The target is a DUF6455 domain-containing protein from Roseovarius.

Target sequence: MPDVTPLGHPRHHYWLVQGMARATGLDLPGAVREGRLGLHDWADIVHHCRSCAGAGWCDQWLAGDPHVTSPPRTCRNRAALAALKIEQELAKA

Starting minibinder sequence: SKKELHLIRLMLDMEVLEAMFKTGKRRIGMAKSVKEAELVLRVTSRLAREFAKEQGDEDVEEIADDVIDDLKVLADARKELLKALAN

The predicted pose of the binder on its target:
């Protein structure tokens, strides 16, 4: 059980971020590999996820293996992931 | 109230559209060719429209259209600069 208040446990939120990316069709390993997502930006994404009070909701939502265009409004990384999606689509073109 | 919830949802959706705009603007400004500037506009516009339609809110669609129009102005300006530099 995490004892970090107000932040959630880093390992749990690493998985939540990756699940959210998968649900929205975003290839985060590819973004890192190709330099579109740097270490500082990655740390910010995880930090914002750790500040979210809805980890339990997010776990349940992701367990349903959702496929959506964009993250739900409750996701604190919705804007950052949208920006990464544009970069991904430009790299594919 | 319903009005307050709608406004909160709209503000959250505007944050996504703003991020899309900022990304598109940056990549247009970095474009080295007319073809690249057109690609950035096309990709960004498609994703903005898809996002707006997924929300099911005509106010969000209107904002997305405004974002796309602004990006088109920037892309057109960038393309004219690139044509001038090629001459």
């Amino acid at each position: 059980m995490p004892d970090v208040t107000p932040l959630g446990h880093p390992r749990h939120h690493y998985w939540l971020v990756q699940g959210m990316a998968r649900a929205t069709g975003l290839d985060l390993p590819g973004a890192v590999r190709e330099g579109r997502l740097g270490l500082h930006d990655w740390a910010d994404i995880v930090h914002h996820c750790r500040s979210c009070a809805g980890a339990g909701w997010c776990d349940q939502w992701l367990a349903g293996d959702p496929h959506v265009t964009s993250p739900p409004r409750t996701c604190r990384n919705r804007a950052a992931l949208a920006a990464l999606k544009i970069e991904q689509e430009l790299a594919k073109a | 109230s319903k009005k307050e919830l709608h406004l909160i949802r709209l503000m959250l959706d505007m944050e996504v559209l703003e991020a899309m705009f900022k990304t598109g603007k940056r990549r247009i400004g970095m474009a080295k060719s007319v073809k690249e500037a057109e690609l950035v506009l096309r990709v960004t516009s498609r994703l903005a429209r898809e996002f707006a339609k997924e929300q099911g809110d005509e106010d969000v669609e209107e904002i997305a259209d405004d974002v796309i129009d602004d990006l088109k102005v920037l892309a057109d300006a960038r393309k004219e600069l690139l044509k001038a530099l090629a001459n």

All structures and binding outcomes described here come from a structure prediction model, and none has been measured.

## Candidate 1: R27I

With R27I, in helix 1 of the binder, predicted affinity decreases relative to the starting design. Binder Arg27 forms a salt bridge with target Glu87 and rests against target Leu90. Isoleucine keeps the Leu90 contact but has no charge to pair with the glutamate, which probably accounts for the drop. A hydrogen bond from binder Glu54 to target Ser70 also disappears. The starting design remains the running best.

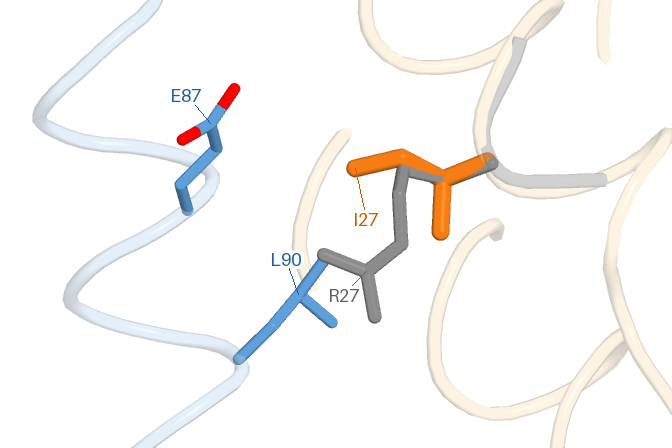
R27I beside target Glu87 and Leu90, with the old side chain in gray, the new one in orange and target residues in blue. Dashes in these pictures mark polar contacts in a single prediction; the text counts only contacts that most of the models share.

## Candidate 2: D13Y and A19M

D13Y and A19M, both in helix 1, bring a large decrease in predicted affinity. In the running best, binder Asp13 makes a salt bridge with target Arg73, and binder Ala19 sits against target Ala79. The mutant cannot be placed reliably on the target, so its contacts are unknown. Losing the charge, crowding the alanine site, or both could be responsible. Neither mutation is kept.

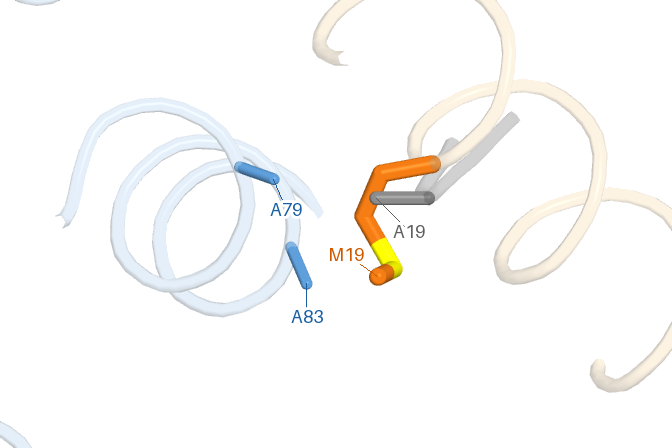
A19M with target Ala79 and Ala83.

## Candidate 3: D13T

Predicted affinity decreases sharply with D13T alone. Threonine is small and polar, but it cannot reproduce the salt bridge from binder Asp13 to target Arg73, and again no dependable bound arrangement emerges. This suggests that the carboxylate matters even when no bulky ring is introduced. Asp13 stays.

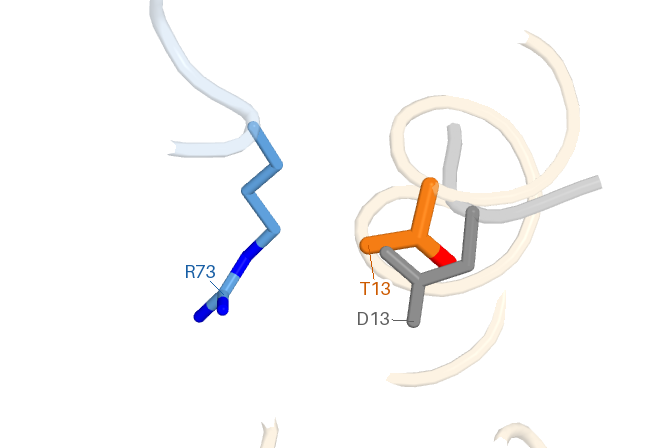
D13T next to target Arg73.

## Candidate 4: V16E

The helix 1 mutation V16E causes a steep decrease in predicted affinity. Binder Val16 lies against target Arg78, whereas the glutamate variant has no trustworthy placement. An acid near an arginine might look attractive, but the valine probably occupies a snug nonpolar site where a charged group would shed water without adequate compensation. The mutation is dropped.

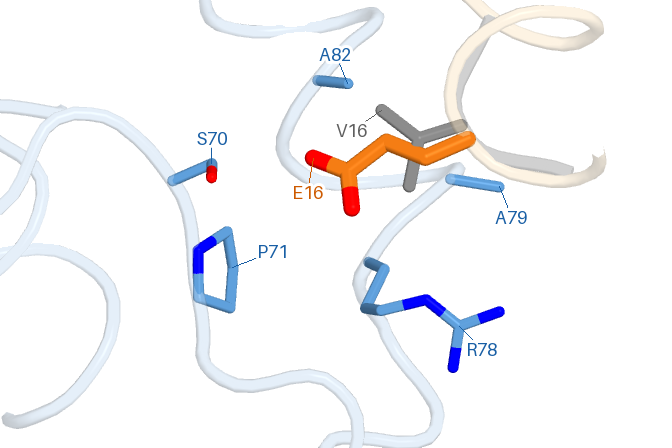
V16E among target Ser70, Pro71, Arg78, Ala79 and Ala82.

## Candidate 5: I8R

With I8R, in helix 1, predicted affinity increases. Neither the isoleucine nor the arginine holds a lasting contact with the target, so the contacts do not explain the gain. A charged side chain may simply suit this part of the binder better than a hydrophobic one. This candidate becomes the running best, and I8R is carried forward.

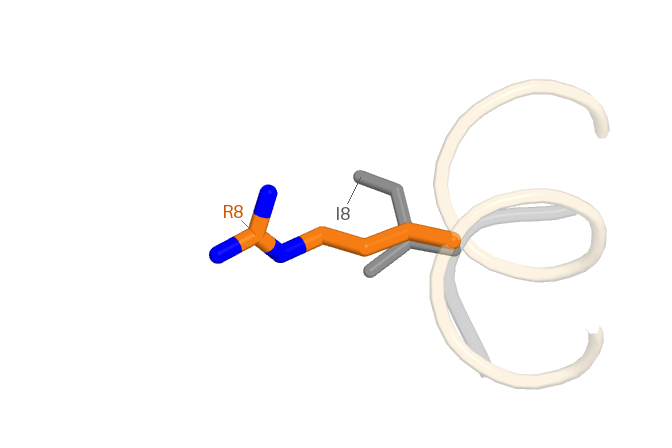
I8R, with no target residue near enough to draw.

## Candidate 6: V40Y and E50K

Combining V40Y and E50K in helix 2 decreases predicted affinity by a wide margin. Tyrosine at binder position 40 touches target Leu90, as valine does, and position 50 only grazes target Thr69 with either charge.

The losses lie elsewhere on the helix: binder Arg46 gives up its salt bridge to target Glu89, binder Leu47 leaves target Lys85, and binder Glu54 loses its hydrogen bond to the backbone of target Ser70. The larger ring may shift the helix, but its effect cannot be separated from the charge reversal. Both mutations are discarded.

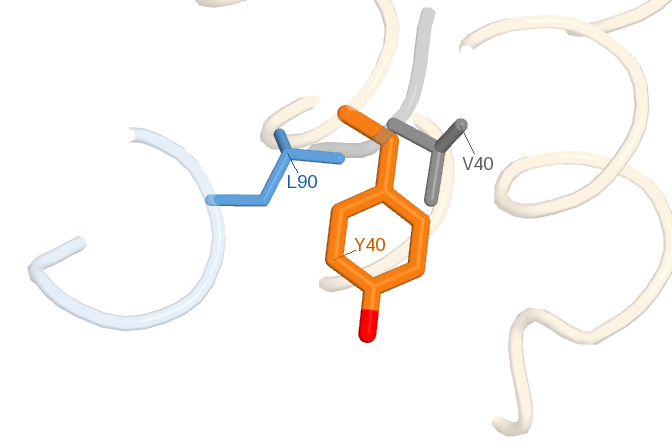
V40Y against target Leu90.

## Candidate 7: R27F

Predicted affinity decreases with R27F in helix 1. The phenylalanine lies against target Glu87 and Leu90, but the salt bridge from binder Arg27 to Glu87 is gone. Both an aliphatic and an aromatic replacement thus preserve the Leu90 contact and still fall short, which points to the positive charge as the missing feature. The running best keeps Arg27.

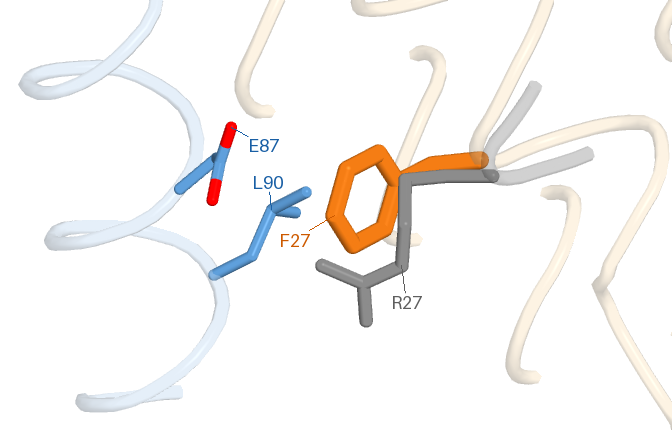
R27F with target Glu87 and Leu90.

## Candidate 8: M20V and T44F

M20V in helix 1 and T44F in helix 2 together produce a large decrease in predicted affinity. Binder Met20 spans target Ala82 and Ile86, while binder Thr44 just brushes Ile86. The mutant complex is too uncertain for contacts to be assigned. Valine may lack the reach of methionine, or phenylalanine may overfill the space beside Ile86. The pair is not retained.

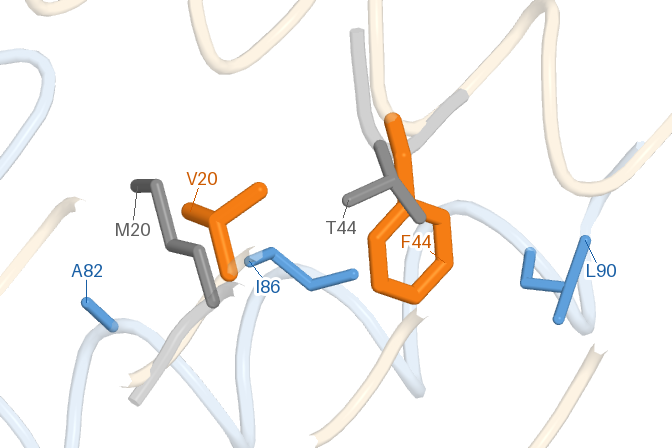
M20V and T44F near target Ala82, Ile86 and Leu90.

## Candidate 9: T23A

Shortening a helix 1 side chain with T23A decreases predicted affinity. Binder Thr23 contacts target Ile86. Alanine keeps that contact and adds target Ala83, and binder Arg27 settles against target Glu87. Farther along the helix, however, binder Leu12 loses its backbone hydrogen bond to target Arg78, and binder Asp13 no longer packs closely with target Arg73. The smaller residue may let the helix tilt at the expense of those contacts. Thr23 stays.

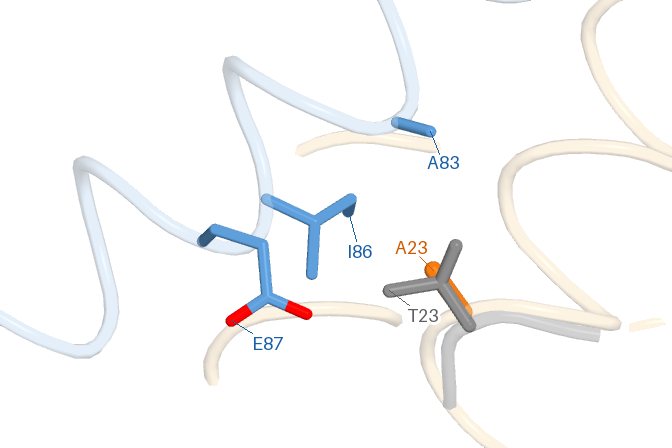
T23A beside target Ala83, Ile86 and Glu87.

## Candidate 10: L7R and K72R

L7R in helix 1 and K72R in helix 3 together increase predicted affinity. Neither position engages the target consistently, before or after, but the contacts around target Arg78 rearrange. That arginine gains a salt bridge with binder Asp13, packing with binder Phe51 and a hydrogen bond with binder Gln55, while losing its packing with binder Leu12 and its salt bridge with binder Glu15. Asp13 also loses its packing with target Arg73, though their charges remain paired.

The new arrangement may underlie the gain, although neither mutation can be credited individually. Both enter the running best alongside I8R.

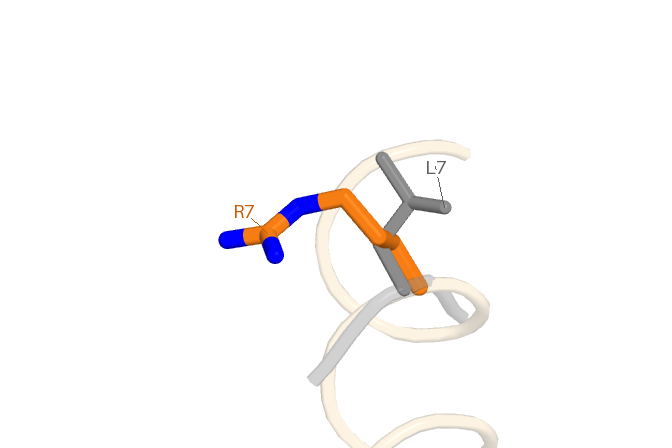
L7R, with no target residue close enough to show.

## Candidate 11: V73I

Predicted affinity is essentially unchanged by V73I in helix 3. Binder position 73 has no persistent target contact as either valine or isoleucine, and the extra carbon appears to be tolerated without benefit. The running best keeps its valine.

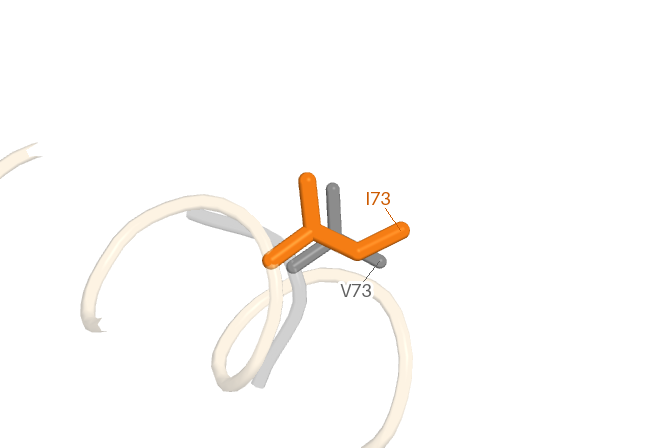
V73I on the binder, with no target residue within drawing distance.

## Candidate 12: V16N

A large decrease in predicted affinity follows V16N in helix 1. Where binder Val16 presses against target Arg78, asparagine only skims Arg78 and target Ala82. Arg78 returns to binder Leu12 and Glu15, abandoning its contacts with binder Asp13, Phe51 and Gln55. Since both a charged and a neutral polar replacement fare badly, position 16 probably needs a nonpolar surface. Val16 is retained.

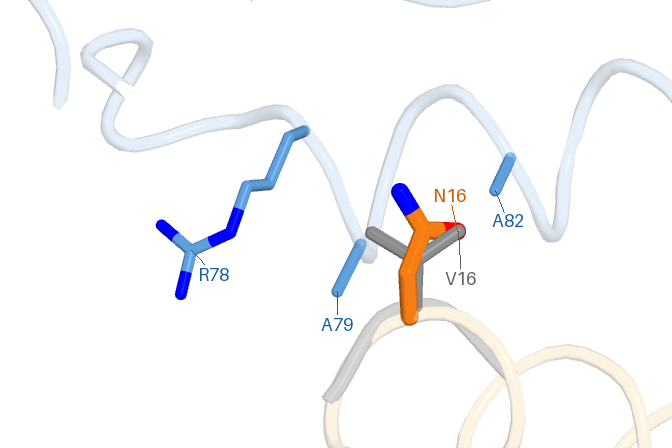
V16N with target Arg78, Ala79 and Ala82.

## Candidate 13: L81E

The helix 3 mutation L81E increases predicted affinity. Binder position 81 makes no stable contact with the target as leucine or glutamate, so the interface offers no direct explanation. One possibility is that glutamate, which is readily hydrated and comfortable in a helix, favors the binder's own fold. L81E joins L7R, I8R and K72R in the running best.

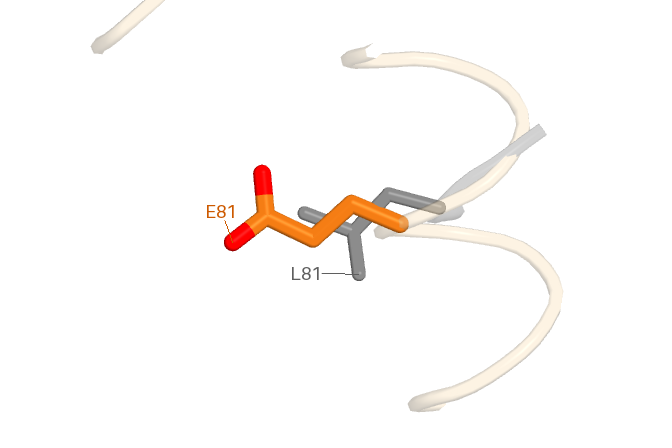
L81E, with no target residue near enough to appear.

## Candidate 14: T44S

T44S, in helix 2, leaves predicted affinity about level. Threonine and serine each make only glancing contact with target Ile86, so the methyl group of binder Thr44 seems to contribute little. The mutation is not carried forward.

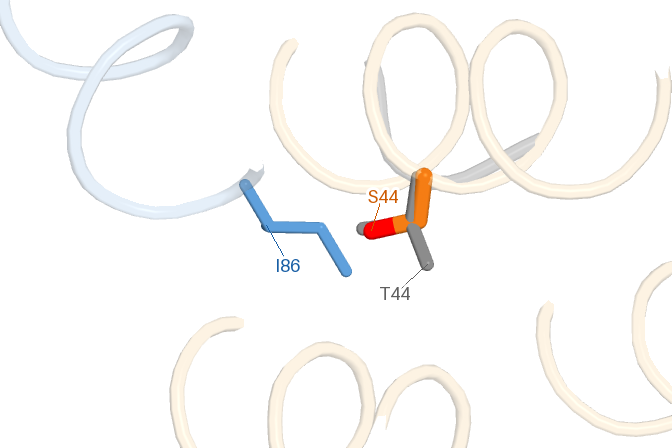
T44S next to target Ile86.

## Candidate 15: D13N

With D13N in helix 1, predicted affinity decreases. In the running best, binder Asp13 forms salt bridges with target Arg73 and Arg78, whereas asparagine merely rests against Arg73. Arg78 regains its contacts with binder Leu12 and Glu15 but parts from binder Phe51, and binder Glu54 loses its hydrogen bonds to target Ser70.

Asparagine is nearly the same shape as aspartate, making this the clearest sign that the negative charge itself matters. Asp13 remains in place.

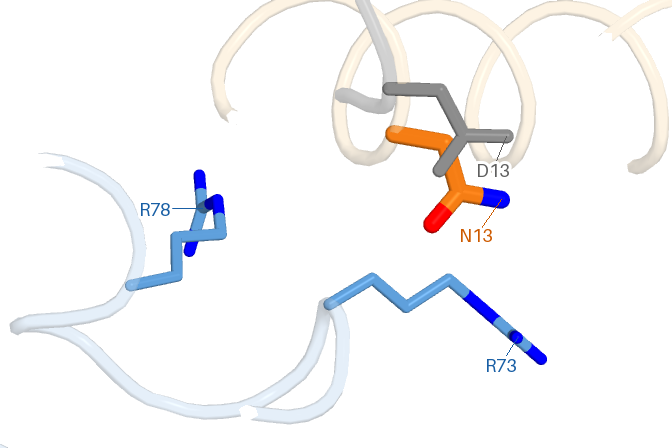
D13N with target Arg73 and Arg78.

## Candidate 16: L12M

Predicted affinity holds roughly steady with L12M in helix 1. Methionine lies against target Arg73 just as binder Leu12 does, suggesting that either of these similarly sized hydrophobic residues can supply the contact. The running best is unchanged.

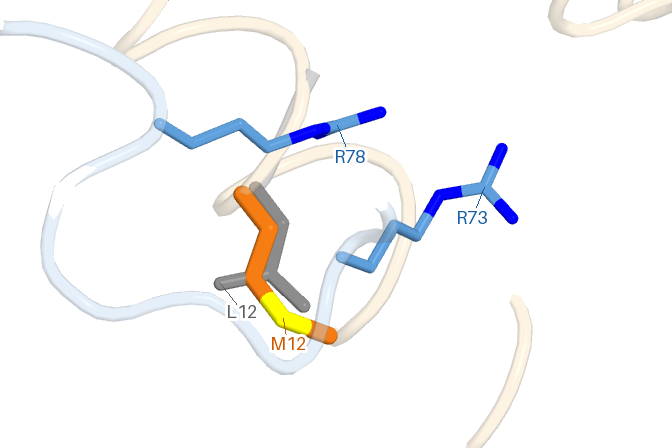
L12M beside target Arg73 and Arg78.

## Candidate 17: V40M and T44H

The helix 2 pair V40M and T44H decreases predicted affinity greatly. Methionine keeps the valine's contact with target Leu90, and histidine presses on target Ile86, which threonine hardly reaches. Meanwhile, binder Met20 loses contact with target Ala82, binder Thr23 with target Ile86, and binder Val43 with target Glu89. Added bulk at one or both positions may prop the surfaces apart, though the two effects are not isolated. Neither mutation is kept.

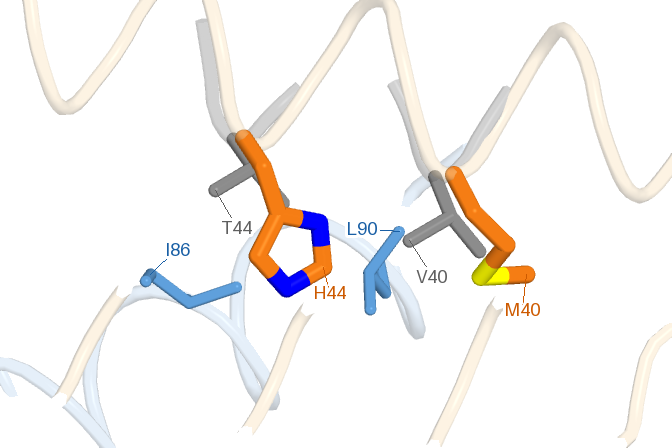
V40M and T44H near target Ile86 and Leu90.

## Candidate 18: V34P

V34P, in helix 2, makes no appreciable difference to predicted affinity. Neither side chain has a sustained contact with the target. Proline often disrupts helices, but binder position 34 is probably close enough to the start of this one to accommodate it. The running best retains Val34.

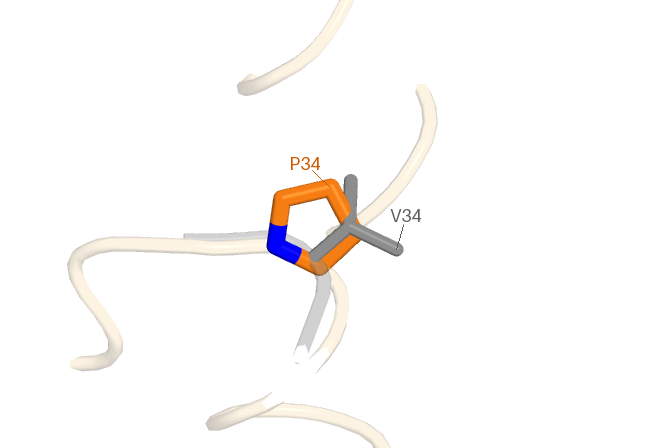
V34P, with no target residue close enough to include.

## The overall best design

Candidate 13 is the overall best, carrying L7R, I8R, K72R and L81E. Its predicted affinity is far higher than that of the starting design, and its interface is modelled with confidence. None of these mutations makes a steady target contact, so their benefit appears to be indirect.

Final sequence: SKKELHRRRLMLDMEVLEAMFKTGKRRIGMAKSVKEAELVLRVTSRLAREFAKEQGDEDVEEIADDVIDDLRVLADARKEELKALAN

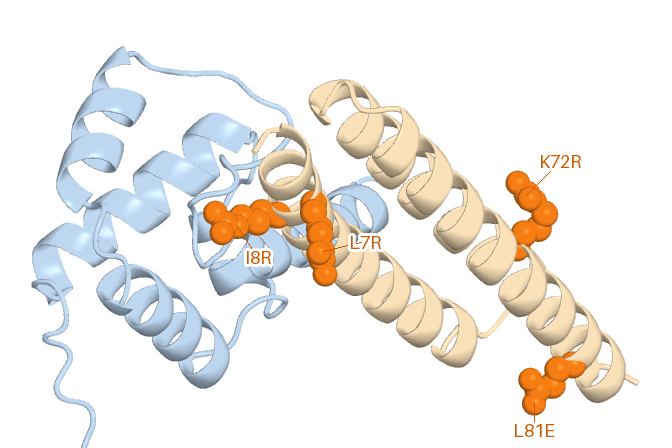
The whole final complex, with the target in pale blue, the binder in pale orange and the side chains changed by L7R, I8R, K72R and L81E as orange spheres.

## What the predictions favor

The predictions favor a binder whose first two helices present a closely fitted nonpolar patch with charged and polar residues on either side. In the middle, binder Val16, Ala19, Met20 and Thr23 meet target Arg78, Ala79, Ala82 and Ile86. Binder Leu39, Val40, Val43 and Leu47 extend that packing along the stretch from target Lys85 to Ala93.

On one side, binder position 13 is best as an aspartate, pairing with target Arg73 and Arg78. Nearby, binder Phe51 lies against target Ser70 and Arg78, and binder Glu54 and Gln55 hydrogen bond to the target loop that includes Ser70. On the other side, binder Arg26 and Arg27 pair with target Glu87, and binder Arg46 with target Glu89. Single mutations support the preferences for binder Asp13, Val16, Thr23 and Arg27, while the other assignments rest on modelled contacts or paired mutations.

The predictions disfavor removing the charge at binder position 13 or 27, making position 16 polar, or shrinking position 23 to alanine. Extra bulk at positions 19, 40 and 44 also looks risky, although it appears only in paired mutations. Methionine at 12 and serine at 44 are tolerated. Overall, predicted affinity is highest when the contacting residues are preserved and some hydrophobic residues outside the interface, such as binder Ile8 and Leu81, give way to charged ones.